Biochemist: The target is a nuclear transport factor 2 family protein from Xanthomonadaceae.

Target sequence: MKAATIRSKVEIFFKRYTATYARAMADKPGVDKAVSDAFADYFVESGPGGVHGGKNGLVFRFMARRGFSRYRRIGVQSMEISRLEVTPLQDGQHAMAQVTWDSRTVRKADGRLVRIVFDHTYFLTLVGGKPRIFAYVATDEEAILRRHRLI

Starting nanobody, numbered sequentially along the chain: EVQLLESGGGEVQPGGSLRLSCAASGFTVSKQFMSWYRQAPGKQREWVSTITPNGNTYYAESVKGRFTISRDNAKNTLYLQMSSLRAEDTAVYYCATMRFPERPKSDDEAEAYWGQGTLVTVKP

Predicted complex (target, then binder):
Amino acid sequence: MKAATIRSKVEIFFKRYTATYARAMADKPGVDKAVSDAFADYFVESGPGGVHGGKNGLVFRFMARRGFSRYRRIGVQSMEISRLEVTPLQDGQHAMAQVTWDSRTVRKADGRLVRIVFDHTYFLTLVGGKPRIFAYVATDEEAILRRHRLI
Amino acid sequence: EVQLLESGGGEVQPGGSLRLSCAASGFTVSKQFMSWYRQAPGKQREWVSTITPNGNTYYAESVKGRFTISRDNAKNTLYLQMSSLRAEDTAVYYCATMRFPERPKSDDEAEAYWGQGTLVTVKP
Repeated sequence: MKAATIRSKVEIFFKRYTATYARAMADKPGVDKAVSDAFADYFVESGPGGVHGGKNGLVFRFMARRGFSRYRRIGVQSMEISRLEVTPLQDGQHAMAQVTWDSRTVRKADGRLVRIVFDHTYFLTLVGGKPRIFAYVATDEEAILRRHRLI
Repeated sequence: EVQLLESGGGEVQPGGSLRLSCAASGFTVSKQFMSWYRQAPGKQREWVSTITPNGNTYYAESVKGRFTISRDNAKNTLYLQMSSLRAEDTAVYYCATMRFPERPKSDDEAEAYWGQGTLVTVKP
């Protein structure tokens, strides 16, 4: 697969992925399945708490639902991508995506609107033609939320 | 040009009710984070309530259960329904819209853009 085709497919993927988060913040149905559909059958996360992997199954969908519910309880209104940088890998079947998320949150203590920016690095496979996340590296979101008194 | 015009203030007895209005022009109320703030004599301006574009509502603990924020999208108007008023609710009430400056590289807080305010006086 040519590099330009990989960039285009990954850009379309992140448009859909962002739309899924918008639906999640509005508490729309079917979001956990839509998030699961964005991931490979097995995937790995690494963040401040270390490396964790798992199957893309019912447990993952349950955890995704809990994560979205927590964002809503905190006061998150939107999650949008403010920067997307795609690096196709040499084998023509994988890509790295550097993503900056822009989150708008109402701080419940004083009603102020707070913008939080955090970075994630995603690794996607296009084996089978459709992009899917098989690994990502996450920033310390908890530290950022505490700094802004959101938790 | 953004304009916010508050009205509906006045004198009221304890336990009474009042409805404040904020007519907006130069932007669409339903697409913005809209807030009420108040400032009592000799005190700092304090947050009262916020309504978001998605329709979520938030209240300061001191007014929760007594005040209701709402909007009329057809009239491009924000409201604050106040009930069970107390002497400590006496203040100038300000309508505000919250906007971010140009997106910086770091985290930020939105700036509030104020109306002129309307005085609410709850008699002792």

Structural biologist: All structures and effects here are computed predictions, not measurements, and real binding may differ.

Biochemist: What does F100T+P101Y do in the binder's CDR3?

Structural biologist: Predicted affinity falls sharply. In the parent, our best design so far, F100 rests against the target's strand residues R104, L113, V114 and R115, while P101 makes no steady contact. The variant cannot be placed reliably. Losing the phenyl ring may be costly, as may losing proline's rigidity, but this trial cannot separate them.

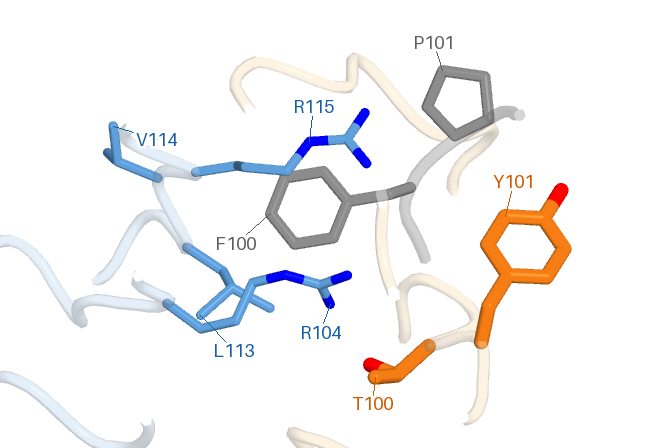
F100T+P101Y laid onto the parent's pose, with old side chains gray, new ones orange, and target R104, L113, V114 and R115 blue. These views use one predicted model apiece and draw its polar contacts as dashes; the text goes by what most predictions agree on, which may be fewer bonds.

Biochemist: What about A112I, further along CDR3?

Structural biologist: Predicted affinity rises, and this becomes the parent. Alanine has no lasting contact, whereas isoleucine reaches target R112, plausibly covering the hydrocarbon part of its side chain. Binder E109 also gains a salt bridge to that arginine. In the framework, Y37 gains a hydrogen bond to the backbone of target D110, and W47 meets target K108.

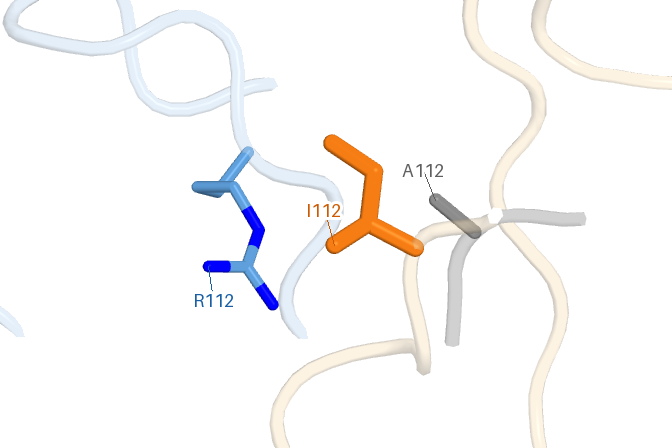
A112I beside target R112.

Biochemist: And D107N in the same loop?

Structural biologist: Predicted affinity holds about level, so the parent stays. Asparagine gives up the salt bridge to target R147 and the hydrogen bond to H148. It still touches H148 and bonds to the backbone of target V117, and its own backbone now pairs with target R115. The negative charge appears dispensable.

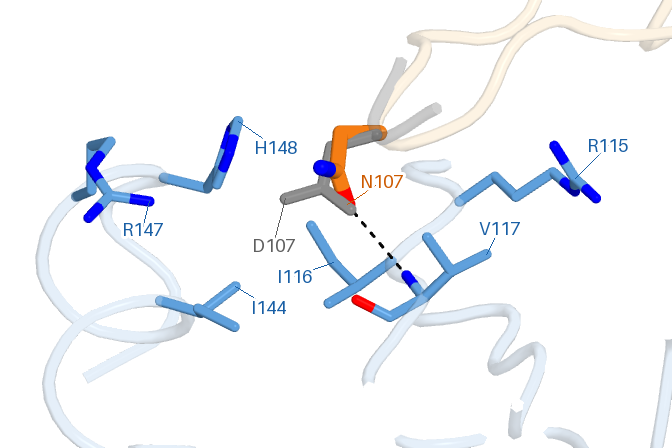
D107N with target R115, V117, R147 and H148.

Biochemist: How does T50Q in CDR2 fare?

Structural biologist: It brings a large fall in predicted affinity. The parent's threonine only grazes target G111, and the glutamine variant has no dependable pose. My inference is that a longer side chain lacks room so near the target's backbone.

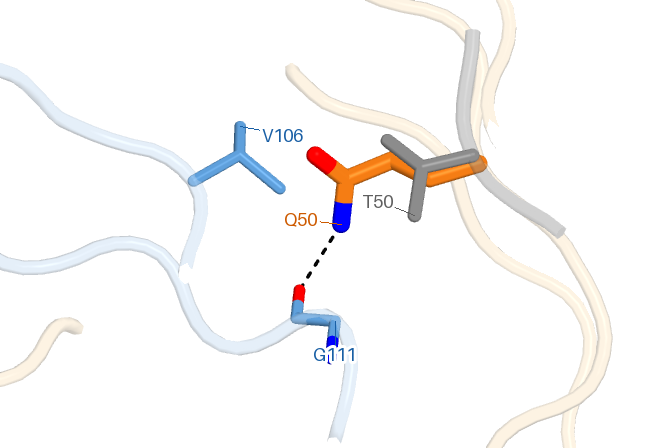
T50Q near target V106 and G111.

Biochemist: Back in CDR3, what happens with P104W+D107F?

Structural biologist: Predicted affinity falls steeply. In the parent, P104 lies against target R115, and D107 makes polar contacts with target V117, R147 and H148. Where the variant sits is uncertain. Bulky rings could crowd the loop, and phenylalanine cannot replace aspartate's hydrogen bonds, but neither edit can be blamed alone.

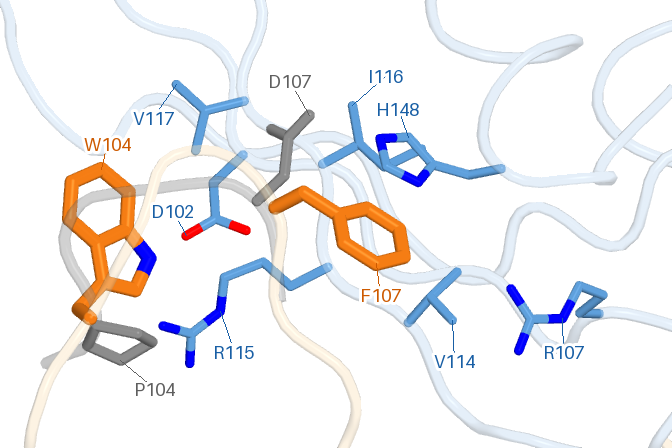
P104W+D107F among target residues including R115, V117 and H148.

Biochemist: What does F100D do by itself?

Structural biologist: Predicted affinity falls far below the parent's, with no trustworthy pose. A short, charged aspartate probably cannot replace a ring that covers target L113 and V114 and lies along R104 and R115. Nearby arginines do not necessarily make a good site for an acid.

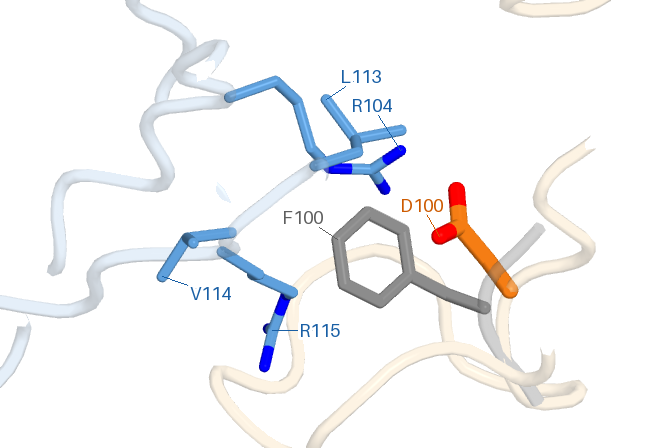
F100D laid onto the parent's pose, with target R104, L113, V114 and R115.

Biochemist: And P104N?

Structural biologist: There is little change in predicted affinity, and the edit is not kept. Asparagine only brushes target R115, where proline sits snugly. Small shifts elsewhere may cancel: binder D107 and D108 gain packing against target I116 and R115, respectively, while binder N56 loses its hydrogen bond to target Q77 and binder K105 approaches the similarly charged target R83.

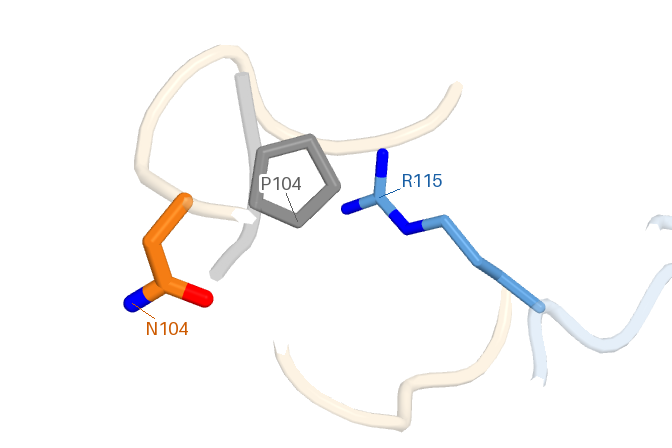
P104N beside target R115.

Biochemist: What comes of P104Q+E109W?

Structural biologist: Predicted affinity falls. Glutamine keeps contact with target R115 and adds a hydrogen bond. Tryptophan lies against target R107, R112 and V114, but glutamate's salt bridges to those arginines disappear. The lost charge pairing is a plausible cause, though the edits are not tested separately.

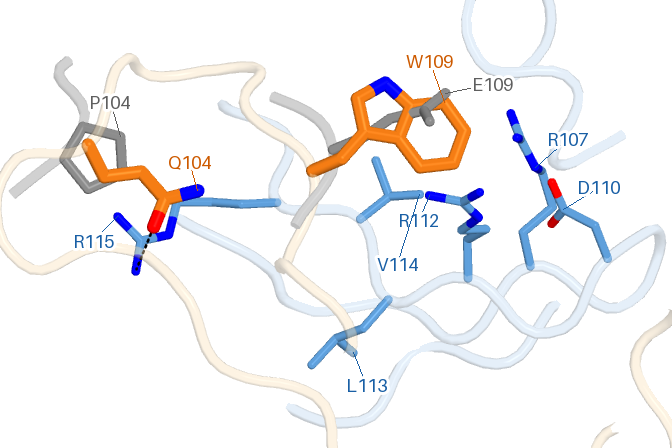
P104Q+E109W with target R107, R112, V114 and R115.

Biochemist: How about F100L+E109D?

Structural biologist: This pair lowers predicted affinity. Leucine still meets target R104, L113 and R115 but misses V114. Aspartate retains the salt bridge to target R107 but loses the one to R112. Each edit keeps the general chemistry while shortening the reach, and either could account for the fall.

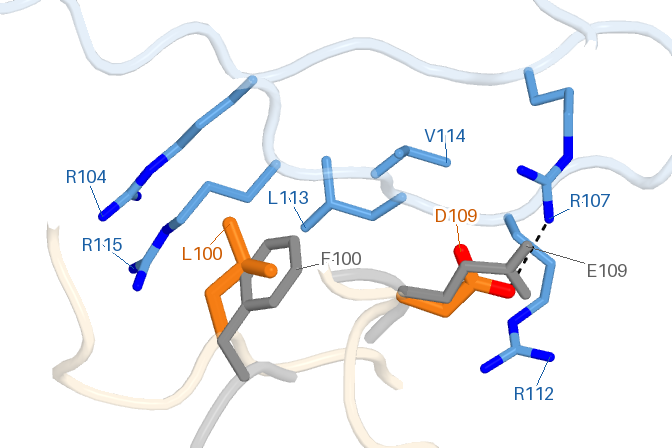
F100L+E109D with target R104, R107 and R112 through R115.

Biochemist: What is the effect of D108G?

Structural biologist: Predicted affinity rises, making this the parent. Either residue pairs its backbone with that of target R115, so the direct contact does not explain the gain. Elsewhere, binder E109 settles against target R112, though also near the acidic D110, and binder N56 loses its bond to target Q77. Removing a charge with no steady partner may help.

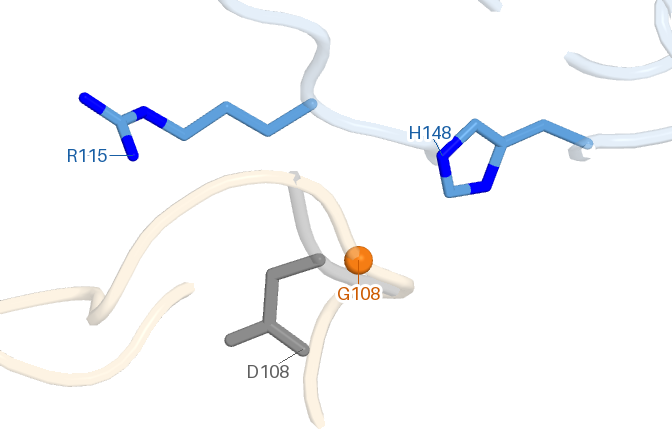
D108G near target R115 and H148.

Biochemist: And S106R+D107N, just before that glycine?

Structural biologist: Predicted affinity rises, and both edits are carried forward. Serine offers a backbone hydrogen bond to target R115, whereas arginine stretches across target V117 and forms a salt bridge with D119. Asparagine keeps the bond to V117's backbone and touches target H148, but loses the hydrogen bond to H148 and the contacts with I116 and R147. Since D107N alone is neutral in an earlier parent, arginine is the likelier contributor.

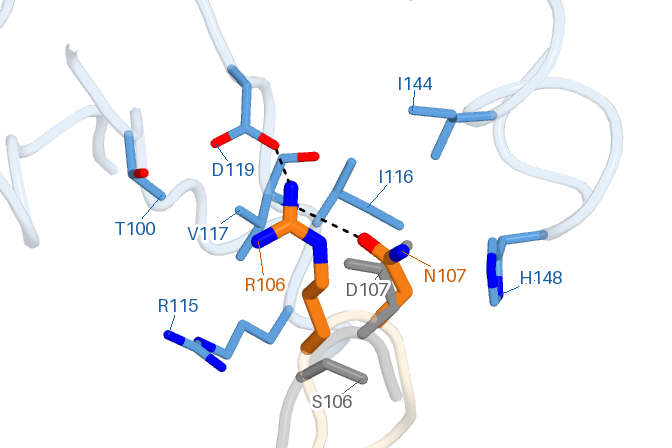
S106R+D107N with target R115, V117, D119 and H148.

Biochemist: What does F100L do alone in this parent?

Structural biologist: Predicted affinity falls. Leucine again loses target V114. Nearby, binder P104 and K105 lose their backbone hydrogen bonds to target R115, and binder R106 slips off target V117. New contacts from binder W47, T50 and T52 apparently do not compensate. The broad ring may both cover the strand and support the loop.

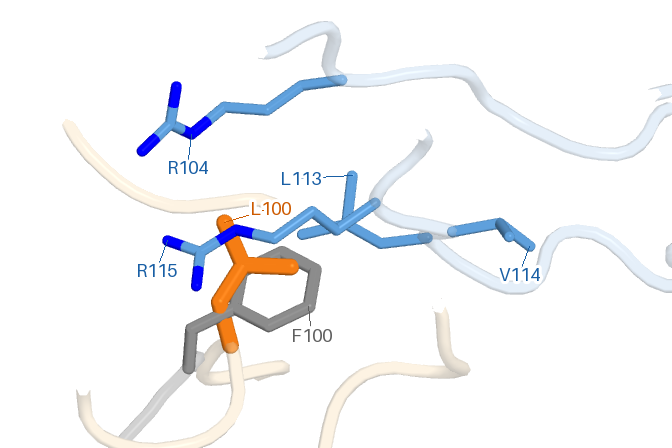
F100L against target R104, L113, V114 and R115.

Biochemist: And F100Y?

Structural biologist: The fall in predicted affinity is large. Tyrosine still lies against target R104, L113 and R115 and adds hydrogen bonds to the backbone of L113, V114 and R115, but the packing against V114 goes. Accommodating and desolvating the hydroxyl may cost more than those bonds return. Taken together, the variants here suggest a need for phenylalanine's shape and nonpolar character.

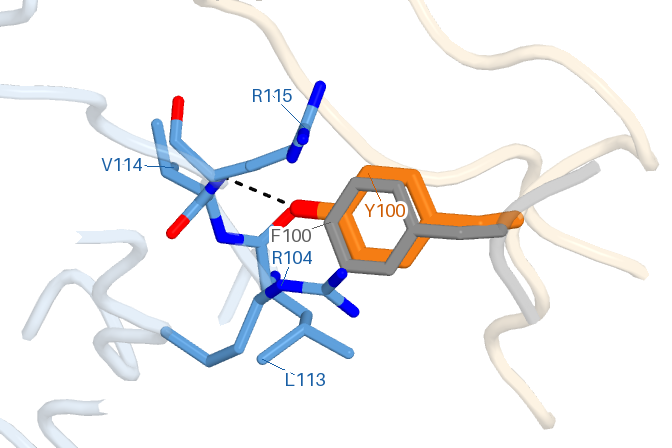
F100Y against target R104, L113, V114 and R115.

Biochemist: What happens with A110D in CDR3?

Structural biologist: Predicted affinity falls a long way. Alanine touches target L113, and its backbone bonds to target R112 and L113. Aspartate keeps all this, adding a salt bridge to R112 and another bond to L113's backbone, so the contacts do not explain the result. Confining a carboxylate beside a leucine, away from water, may be expensive.

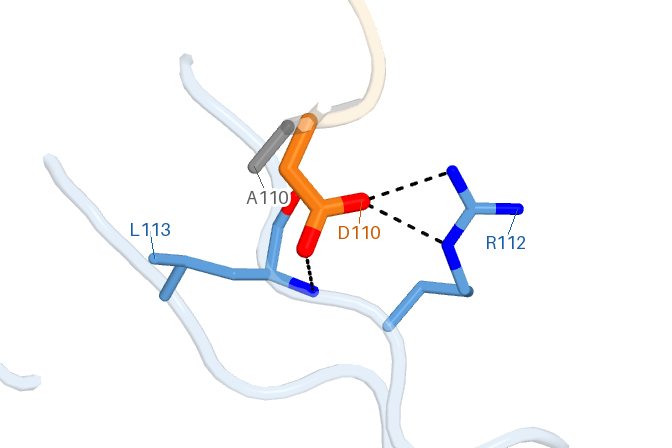
A110D beside target R112 and L113.

Biochemist: How does F33Y+M98Q, spanning CDR1 and CDR3, turn out?

Structural biologist: It raises predicted affinity and becomes the parent. Tyrosine covers target Q77, V106 and L113, as phenylalanine does. Glutamine preserves methionine's packing against target R112 and L113 while adding hydrogen bonds to R112 and the backbone of G111 and L113. Binder W47, T50 and T52 gain contacts too, although Y37 loses its bond to target D110. An amide suits exposed backbone groups, but the credit belongs to the pair.

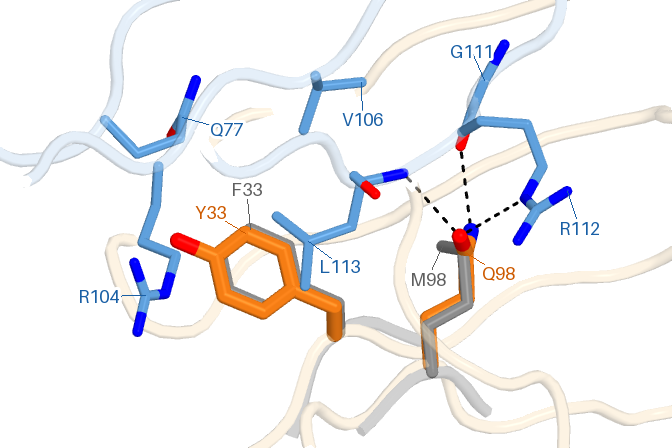
F33Y+M98Q with target Q77, V106, G111, R112 and L113.

Biochemist: What about Q98K?

Structural biologist: Predicted affinity falls heavily. Lysine still bonds to the backbone of target G111 and touches L113, but loses the hydrogen bond to L113 and all contact with R112. Binder W47 and T50 also lose contacts. Lysine cannot accept hydrogen bonds through its side chain, and its positive charge probably sits poorly near target R112.

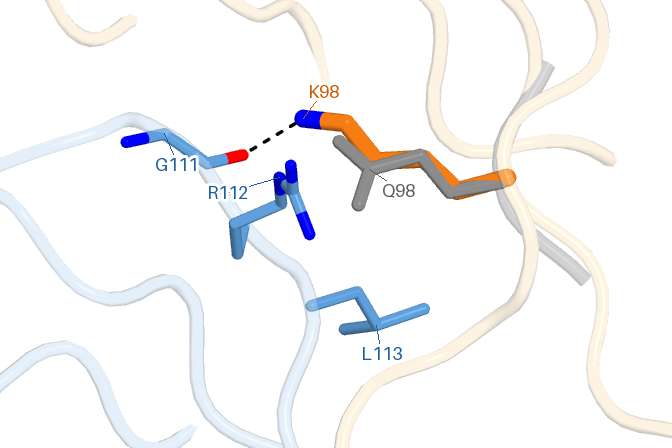
Q98K with target G111, R112 and L113.

Biochemist: And G108V?

Structural biologist: Predicted affinity is essentially unchanged, so glycine stays. Valine keeps the backbone pairing with target R115, and binder N107 gains backbone hydrogen bonds to target R115 and H148. Tolerance of a branched residue suggests that the gain from D108G owes more to removing aspartate than to glycine's flexibility.

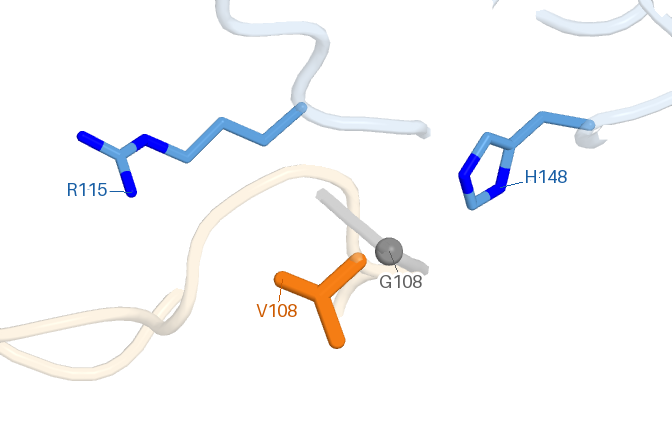
G108V near target R115 and H148.

Biochemist: What does R106Y+G108S do?

Structural biologist: Predicted affinity falls, and the parent stands. Tyrosine still covers target V117 but cannot form the salt bridge to D119, while serine preserves the backbone bond to target R115. Among other shifts, binder N54 loses its bond to target Q77 and Y37 regains its bond to target D110. Given the tolerance for valine at binder position 108, I suspect the missing arginine, though it is not isolated.

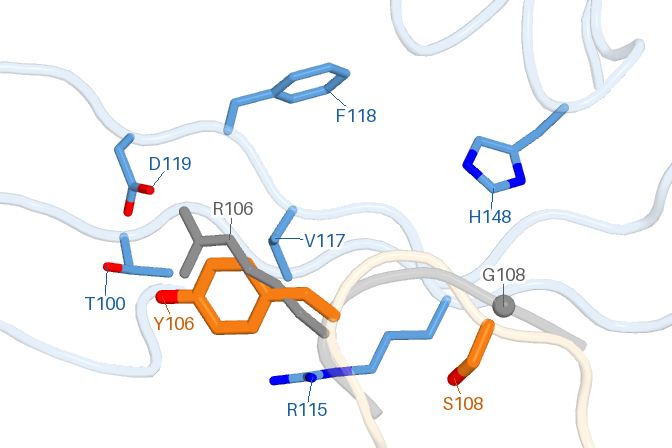
R106Y+G108S with target R115, V117, D119 and H148.

Biochemist: Which design ranks best overall?

Structural biologist: The one carrying F33Y+M98Q+S106R+D107N+D108G+A112I. Its predicted affinity is far above the starting design's, and its interface is modelled with confidence.

Its sequence is: EVQLLESGGGEVQPGGSLRLSCAASGFTVSKQYMSWYRQAPGKQREWVSTITPNGNTYYAESVKGRFTISRDNAKNTLYLQMSSLRAEDTAVYYCATQRFPERPKRNGEAEIYWGQGTLVTVKP

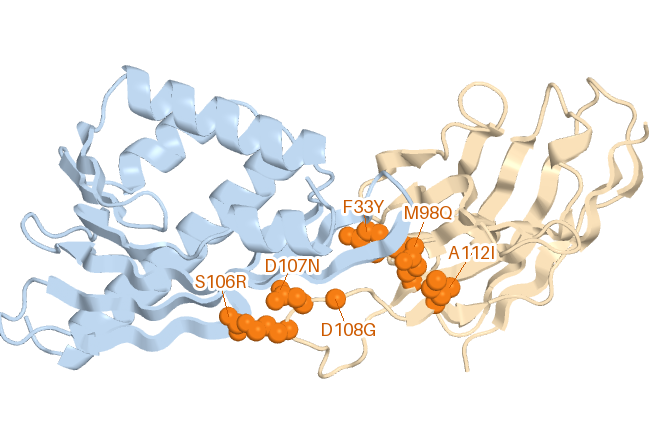
The whole final complex, with the target pale blue, the binder pale orange and side chains that differ from the start as orange spheres.

Biochemist: So what does this target want from a binder?

Structural biologist: The predictions favor a CDR3 that follows the target's strand from G111 to D119, pairing backbones through binder positions 108 and 110. They favor phenylalanine at 100, alanine at 110 and isoleucine at 112. With less certainty, because the evidence includes paired edits, they favor glutamine at 98 for hydrogen bonding, arginine at 106 facing target D119, and glutamate at 109 reaching target R107 and R112. Binder positions 104 and 107 accept asparagine, and 108 takes glycine or valine in preference to aspartate.

Around that loop, the binder's aromatic Y33, W47 and Y58 cover target V106 and the adjoining turn, while polar CDR2 residues hydrogen bond to target Q77.

The predictions argue against replacing binder F100, even with leucine or tyrosine, and against glutamine at 50, lysine at 98, aspartate at 110, or large rings at 104 and 107 together. Added polar contacts alone do not ensure higher predicted affinity on this target, where the side chain's size and charge must apparently suit the site as well.